# Shaping a minibinder against a Leptospira gp18 domain-containing protein

The target is a cyanophage baseplate Pam3 plug gp18 domain-containing protein from Leptospira, possibly represented here by a single domain.

Target sequence: MIRSLPITFEELPVSKTFQIGSADYEFEFRYNSRFDFISIYVKEGFKILHTARLVYGNDCMQGFANFSLIPLSPNDLSNEGYRNLLVNGDTFGKSVFLYFDDGEN

Starting minibinder, 93 residues: QSELEQRKKNKEFAKDLVKVIKEVKKGDKKAKLELEDLLYDNDKAKFINKLLYKYGGEKDPPSNAKDFRDSYESVDDVDLDKLEKALKKFISQ

Co-folded model of the target and the binder:
Amino acid sequence: MIRSLPITFEELPVSKTFQIGSADYEFEFRYNSRFDFISIYVKEGFKILHTARLVYGNDCMQGFANFSLIPLSPNDLSNEGYRNLLVNGDTFGKSVFLYFDDGEN
Amino acid sequence: QSELEQRKKNKEFAKDLVKVIKEVKKGDKKAKLELEDLLYDNDKAKFINKLLYKYGGEKDPPSNAKDFRDSYESVDDVDLDKLEKALKKFISQ
Repeated sequence: MIRSLPITFEELPVSKTFQIGSADYEFEFRYNSRFDFISIYVKEGFKILHTARLVYGNDCMQGFANFSLIPLSPNDLSNEGYRNLLVNGDTFGKSVFLYFDDGEN
Repeated sequence: QSELEQRKKNKEFAKDLVKVIKEVKKGDKKAKLELEDLLYDNDKAKFINKLLYKYGGEKDPPSNAKDFRDSYESVDDVDLDKLEKALKKFISQ
């Protein structure tokens, strides 16, 4: 199943809990206004389990989870065209969205 | 030419990071979070590691974002004087 997470740039910084399989994952999303990027923190209480910068087309869960979170434009999801876009304050939640994929049909 | 462009981008990043470090030294809480985001990003952490090793006098700096997370509880544990020195040396090259 592939679907975008309901996160907007205007919400940042925000923490949201998503149930994925049988587990709940607490994600914190932050905007770094100095360097103009979005970061994700996977948390369990006070403990940070995983961190990543959102990079267009890259799985930010790689090496951590059995599902993926990939920032993409809807156009690249359909394979109509591939673009190297930035994931920043100008694109996030507007032209670039964070797509969840658990590998299930 | 792509190497020259990348070095120019890296120098501009380093200049901005020096500004962040100066703000962190003054106790700016937003700057602390901004530096934390970089240290916990693998690409930026590796870049910072290389500079600390090459120019900062660090013999065994944290090598990636996980090492930074495991080694430091906050940005307050980072030797900002060494990092600033390393960045300035890199910029001057």

The site on the target combines a strand surface with a loop. The strands carry positively charged R30 and R53, aromatic F37 and Y41, and polar residues such as N32, S39 and T51. The loop presents S33, R34 and F35. The binder meets this surface mainly with its first and second helices.

All structures and effects on binding described here are computed, with none measured in an experiment. Each design is made from the running best, initially the starting minibinder, and compared with it. Mutations always refer to the binder.

## Design 1: E34H and D37Y

With E34H and D37Y, predicted affinity falls sharply. In the binder's second helix, E34 forms a salt bridge with target R34, while D37 pairs with target R30 and hydrogen bonds to target N32, S39 and Y41. The mutations replace both negative charges with rings, which probably suit this polar, positive patch poorly. The variant cannot be placed reliably on the target, and the two effects cannot be separated.

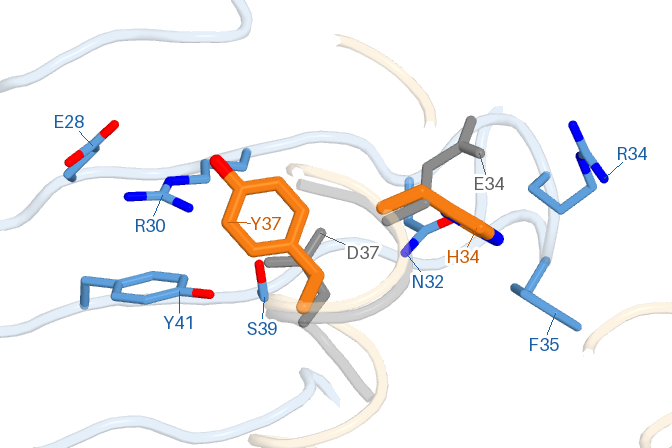
E34H and D37Y are laid onto the earlier pose, with old side chains in gray, new ones in orange, and target residues including R30, N32, R34 and Y41 in blue. In every panel, a dashed line is a polar contact in that particular model; the discussion ignores those that don't recur across predictions.

## Design 2: K30E

K30E alone makes predicted affinity fall steeply. Binder K30, in the second helix, hydrogen bonds to target S33, and the glutamate variant has no dependable binding geometry. Although the site is rich in arginine, extra negative charge does not help everywhere. One possible reason is that lysine can donate a hydrogen bond to serine, whereas a charged glutamate side chain can only accept one.

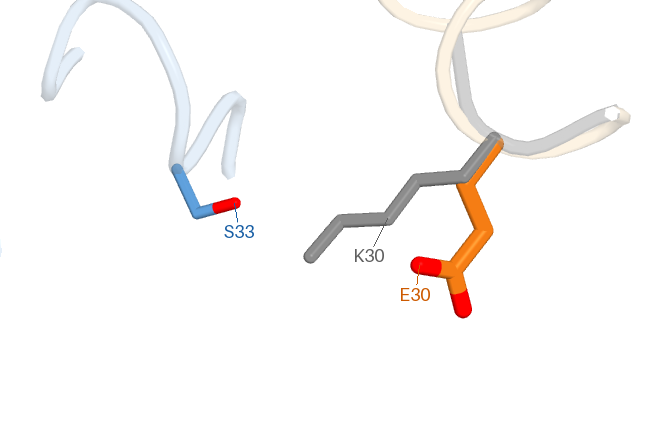
K30E is overlaid on the earlier pose beside target S33.

## Design 3: E23L

Predicted affinity falls with E23L. From the first helix, binder E23 makes a salt bridge with target R34. Leucine cannot pair with a charge, which is the likely cost, although the modelled complex is too uncertain to show where it would sit.

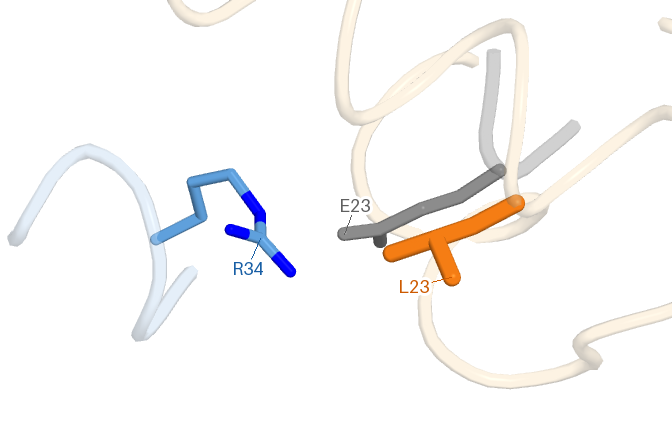
E23L is shown with target R34.

## Design 4: F13V and R69N

Combining F13V with R69N brings a large fall in predicted affinity. Binder F13, in the first helix, rests against target F35, and binder R69, in the fourth, hydrogen bonds to target T51. Both replacements are shorter and may fail to reach those partners. No trustworthy bound arrangement emerges, and either mutation could be responsible.

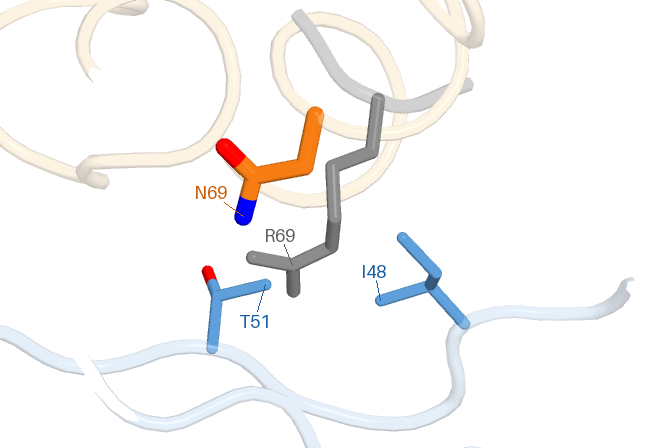
R69N is shown with target I48 and T51.

## Design 5: K19W and R69N

When K19W accompanies R69N, predicted affinity falls. Binder K19, in the first helix, only grazes target R34, and the variant's placement is unresolved. The two designs containing R69N cast suspicion on shortening the side chain that reaches target T51, but neither tests that change alone.

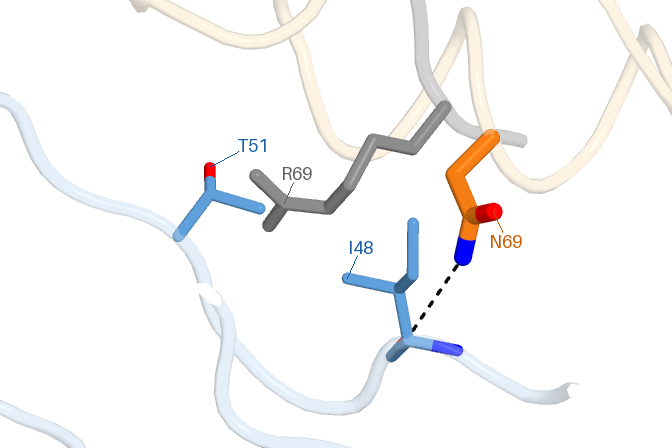
Target I48 and T51 are drawn around R69N.

## Design 6: D37M and Y40R

D37M and Y40R together cause predicted affinity to fall sharply. Methionine cannot reproduce the salt bridge and hydrogen bond network of binder D37. One helical turn along, binder Y40 lies against target Y41 and T51, with a backbone hydrogen bond to the latter. Arginine removes that ring and brings positive charge toward an already positive site. Both explanations are plausible, but the new contacts cannot be assigned.

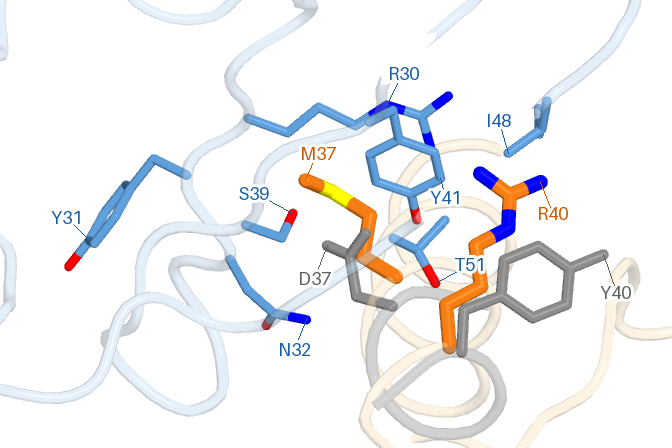
D37M and Y40R are superimposed on the earlier pose among target residues including R30, N32, Y41 and T51.

## Design 7: D41Q

D41Q leaves predicted affinity about the same. Binder D41, in the loop after the second helix, forms a salt bridge with target R53. Glutamine stays against R53, hydrogen bonds to its backbone and also touches target F37. Elsewhere, binder D16 loses contact with target F35, and binder E36 and D37 lose their salt bridges to target R30. Gains and losses appear to balance, and the starting minibinder remains the running best.

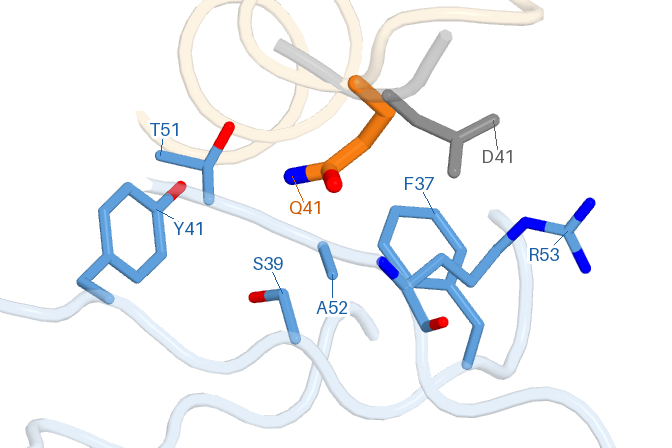
D41Q is shown with target residues including F37, A52 and R53.

## Design 8: D16E and L38V

With D16E and L38V, predicted affinity rises sharply. In the first helix, binder D16 touches target F35. Glutamate, longer by one methylene group, keeps that contact while also lying against target R34 and forming a salt bridge with it. In the second helix, valine at position 38 retains leucine's contacts with target F35 and F37.

The surrounding interface adjusts too. Binder D37, K44 and R69 gain packing against target N32, F37 and I48, respectively, while hydrogen bonds from binder E34 to target S33 and binder D37 to target S39 disappear. The new salt bridge is an attractive explanation, but neither mutation is tested alone. Both are carried forward in the new running best.

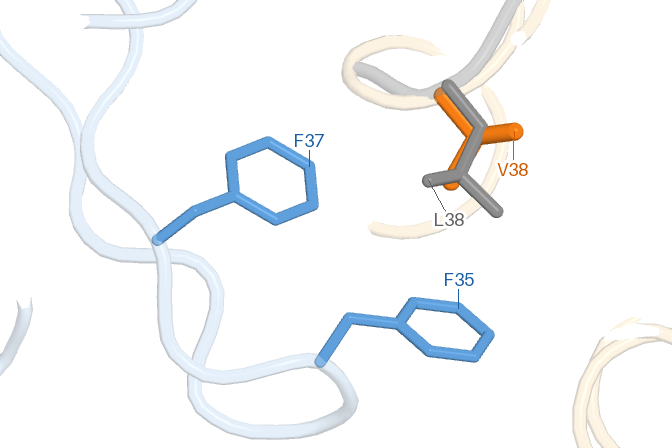
L38V is shown with target F35 and F37.

## Design 9: E16Y

E16Y produces a steep fall in predicted affinity. Binder E16 offers both a short hydrocarbon stretch against target R34 and F35 and a charge that pairs with R34. Tyrosine could in principle stack against either residue, yet no convincing complex is predicted. Lost charge, added bulk or both may be the cause.

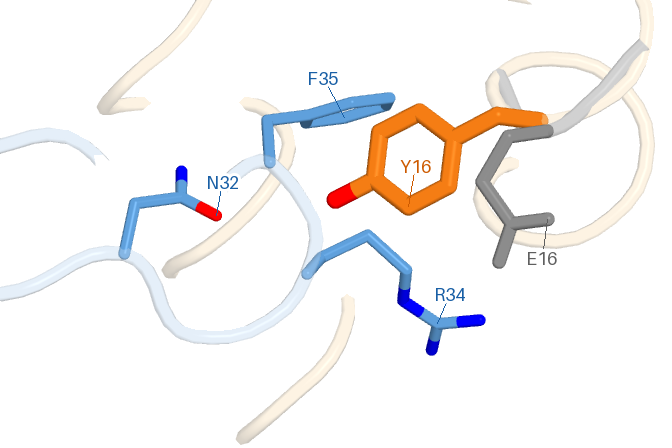
E16Y is laid onto the earlier pose near target N32, R34 and F35.

## Design 10: E34Y and R69M

Predicted affinity falls a long way with E34Y and R69M. Binder E34 nestles against target N32 and R34, making a backbone hydrogen bond to the former and a salt bridge to the latter. Binder R69 touches target I48 in the running best. The variant's own contacts are uncertain. As in design 1, exchanging E34 for a ring may break an important charge pair, but a second mutation again prevents a firm attribution.

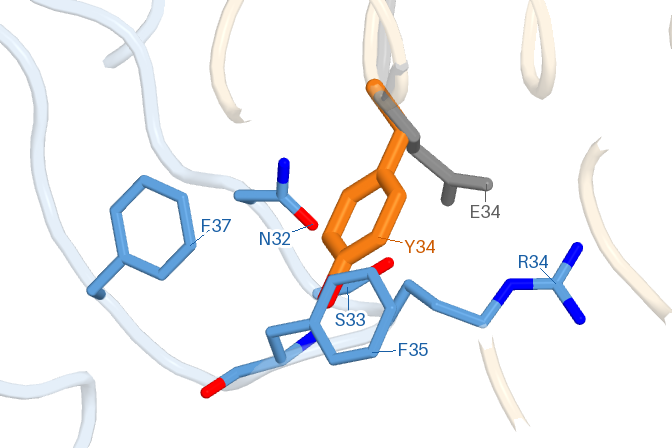
E34Y is overlaid on the earlier pose with target N32, S33, R34, F35 and F37.

## Design 11: I21V

Predicted affinity rises with I21V. Neither isoleucine nor valine at this first-helix position makes lasting contact with the target. Elsewhere, binder R69 shifts its packing from target I48 to H50 and T51, and binder V38 loses contact with target F37. The smaller side chain may let the helices settle differently, but the contacts do not directly explain the gain. I21V joins D16E and L38V in the running best.

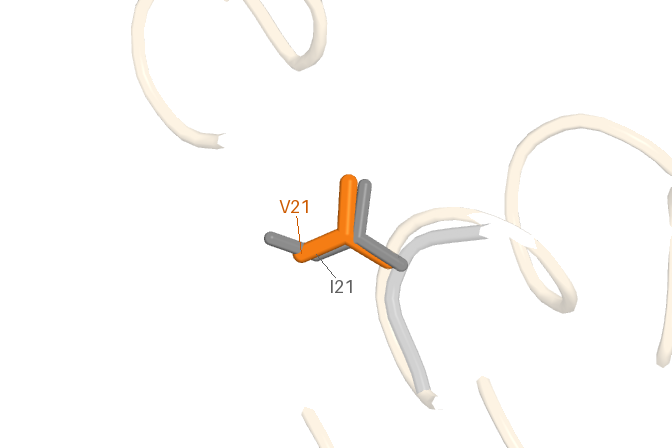
I21V is shown with no target residue near enough to be drawn.

## Design 12: E23D and D41Q

Pairing E23D with D41Q makes predicted affinity fall sharply. Binder D23 keeps the salt bridge to target R34. Binder Q41 again trades its salt bridge with target R53 for a hydrogen bond to that residue's backbone and contact with target F37.

Elsewhere, binder E34 and D37 regain hydrogen bonds to target S33 and S39, and binder V38 returns to target F37. However, binder D37 loses its salt bridge to target R30, and binder E36 and K44 lose packing against target Y41 and F37. D41Q is neutral in design 7, so the shorter reach of D23 is a suspect, but D41Q may also behave differently in this background. Conservative mutations can evidently be costly in the prediction.

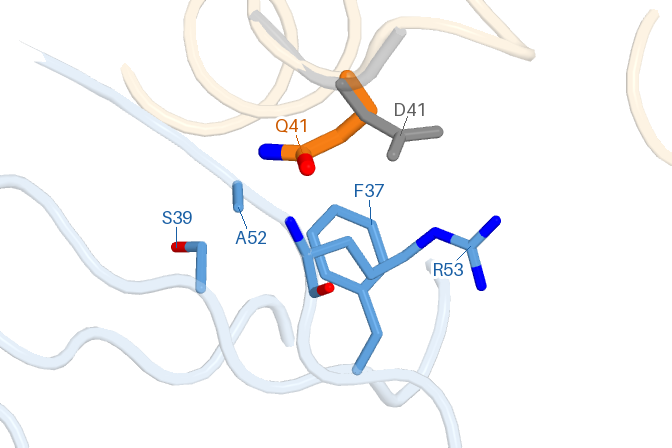
D41Q is shown with target F37, S39, A52 and R53.

## Design 13: F13L and E36R

F13L and E36R lead to a fall in predicted affinity. Binder L13 still touches target F35. In the second helix, binder R36 keeps glutamate's packing against target Y41 and adds a hydrogen bond to it, but places a positive charge beside target R30 where there was a salt bridge. Binder D37 also loses its pairing with target R30 and its packing against target N32, and binder K30 loses its hydrogen bond to target S33, although binder V38 regains target F37. Repulsion is a likely contributor, but the loss of the F13 ring may matter too.

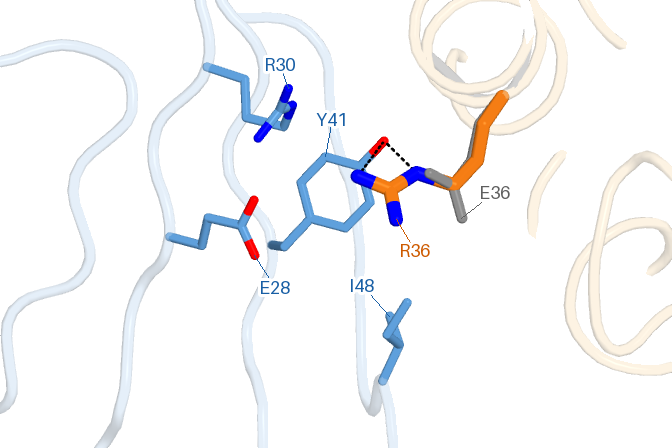
E36R is shown with target E28, R30, Y41 and I48.

## Design 14: E16Y

E16Y, now in a binder carrying I21V, again makes predicted affinity fall steeply. The mutation removes the carboxylate that pairs with target R34, and the variant has no reliable placement. Agreement with design 9 suggests that the preference for glutamate over tyrosine holds with either residue at binder position 21.

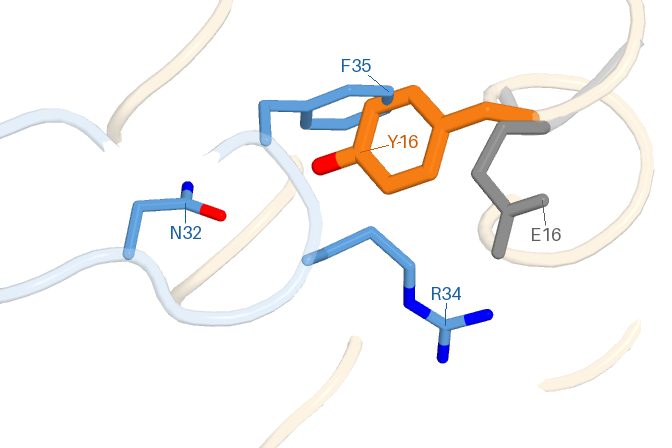
E16Y is superimposed on the earlier pose beside target N32, R34 and F35.

## Design 15: Q1D

With Q1D, predicted affinity is essentially unchanged. Neither residue at the binder's amino terminus engages the target consistently, which fits the lack of effect. The mutation is not carried forward.

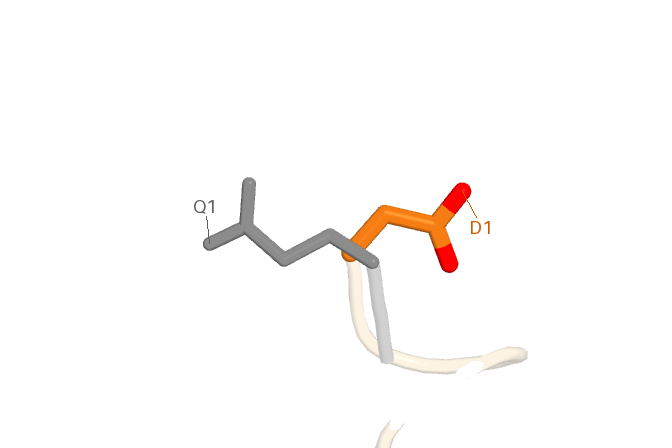
Q1D is shown with no target residue within drawing distance.

## Design 16: E23V and D41K

E23V and D41K give a large fall in predicted affinity. The original acids form salt bridges with target R34 and R53, respectively. Valine removes one charge, and lysine reverses the other beside an arginine. Poorer charge matching is a reasonable inference, though the bound geometry is uncertain and each mutation's share is unknown.

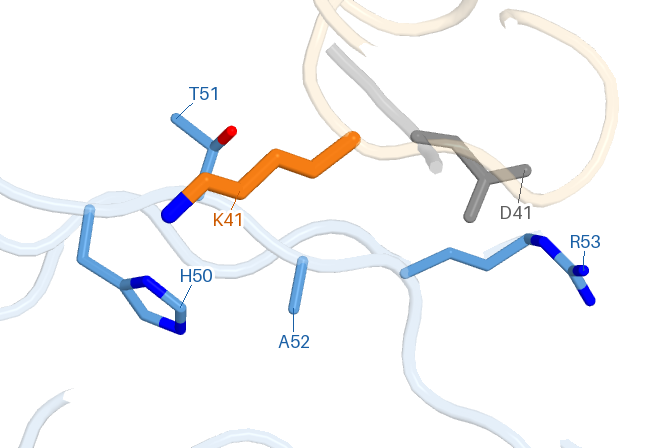
D41K is laid onto the earlier pose with target H50, T51, A52 and R53.

## What this target wants from a binder

The best overall is design 11, which carries D16E, I21V and L38V. Its predicted affinity is far above that of the start, and its interface is modelled with confidence.

Final sequence: QSELEQRKKNKEFAKELVKVVKEVKKGDKKAKLELEDVLYDNDKAKFINKLLYKYGGEKDPPSNAKDFRDSYESVDDVDLDKLEKALKKFISQ

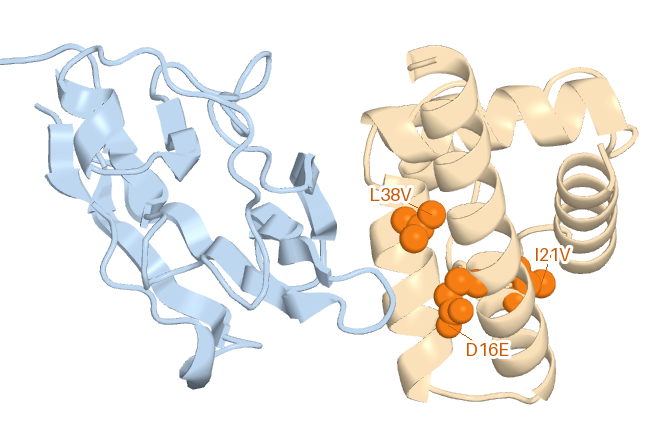
The whole final complex shows the target in pale blue and the binder in pale orange, with the side chains changed by D16E, I21V and L38V as orange spheres.

The predictions favor acidic side chains positioned to meet the target's arginines. Binder E16, E23 and E34 surround target R34, binder E36 and D37 pair with target R30, and binder D41 and D43 pair with target R53. Reach appears to matter alongside charge, with glutamate at binder positions 16 and 23 in the best design.

Nonpolar packing completes the favored interface. Binder F13, L17, V20 and V38 gather around target F35, and aromatic binder Y40 covers target Y41 and T51. Long hydrogen bond donors, binder K30 and R69, reach target S33 and T51. Away from direct contact, valine is preferred to isoleucine at binder position 21.

Single mutations argue against tyrosine at binder position 16, leucine at 23 and glutamate at 30. Paired mutations argue, less directly, against rings at 34, loss of the acid at 37, positive charge at 36, 40 or 41, and smaller side chains at 13 or 69.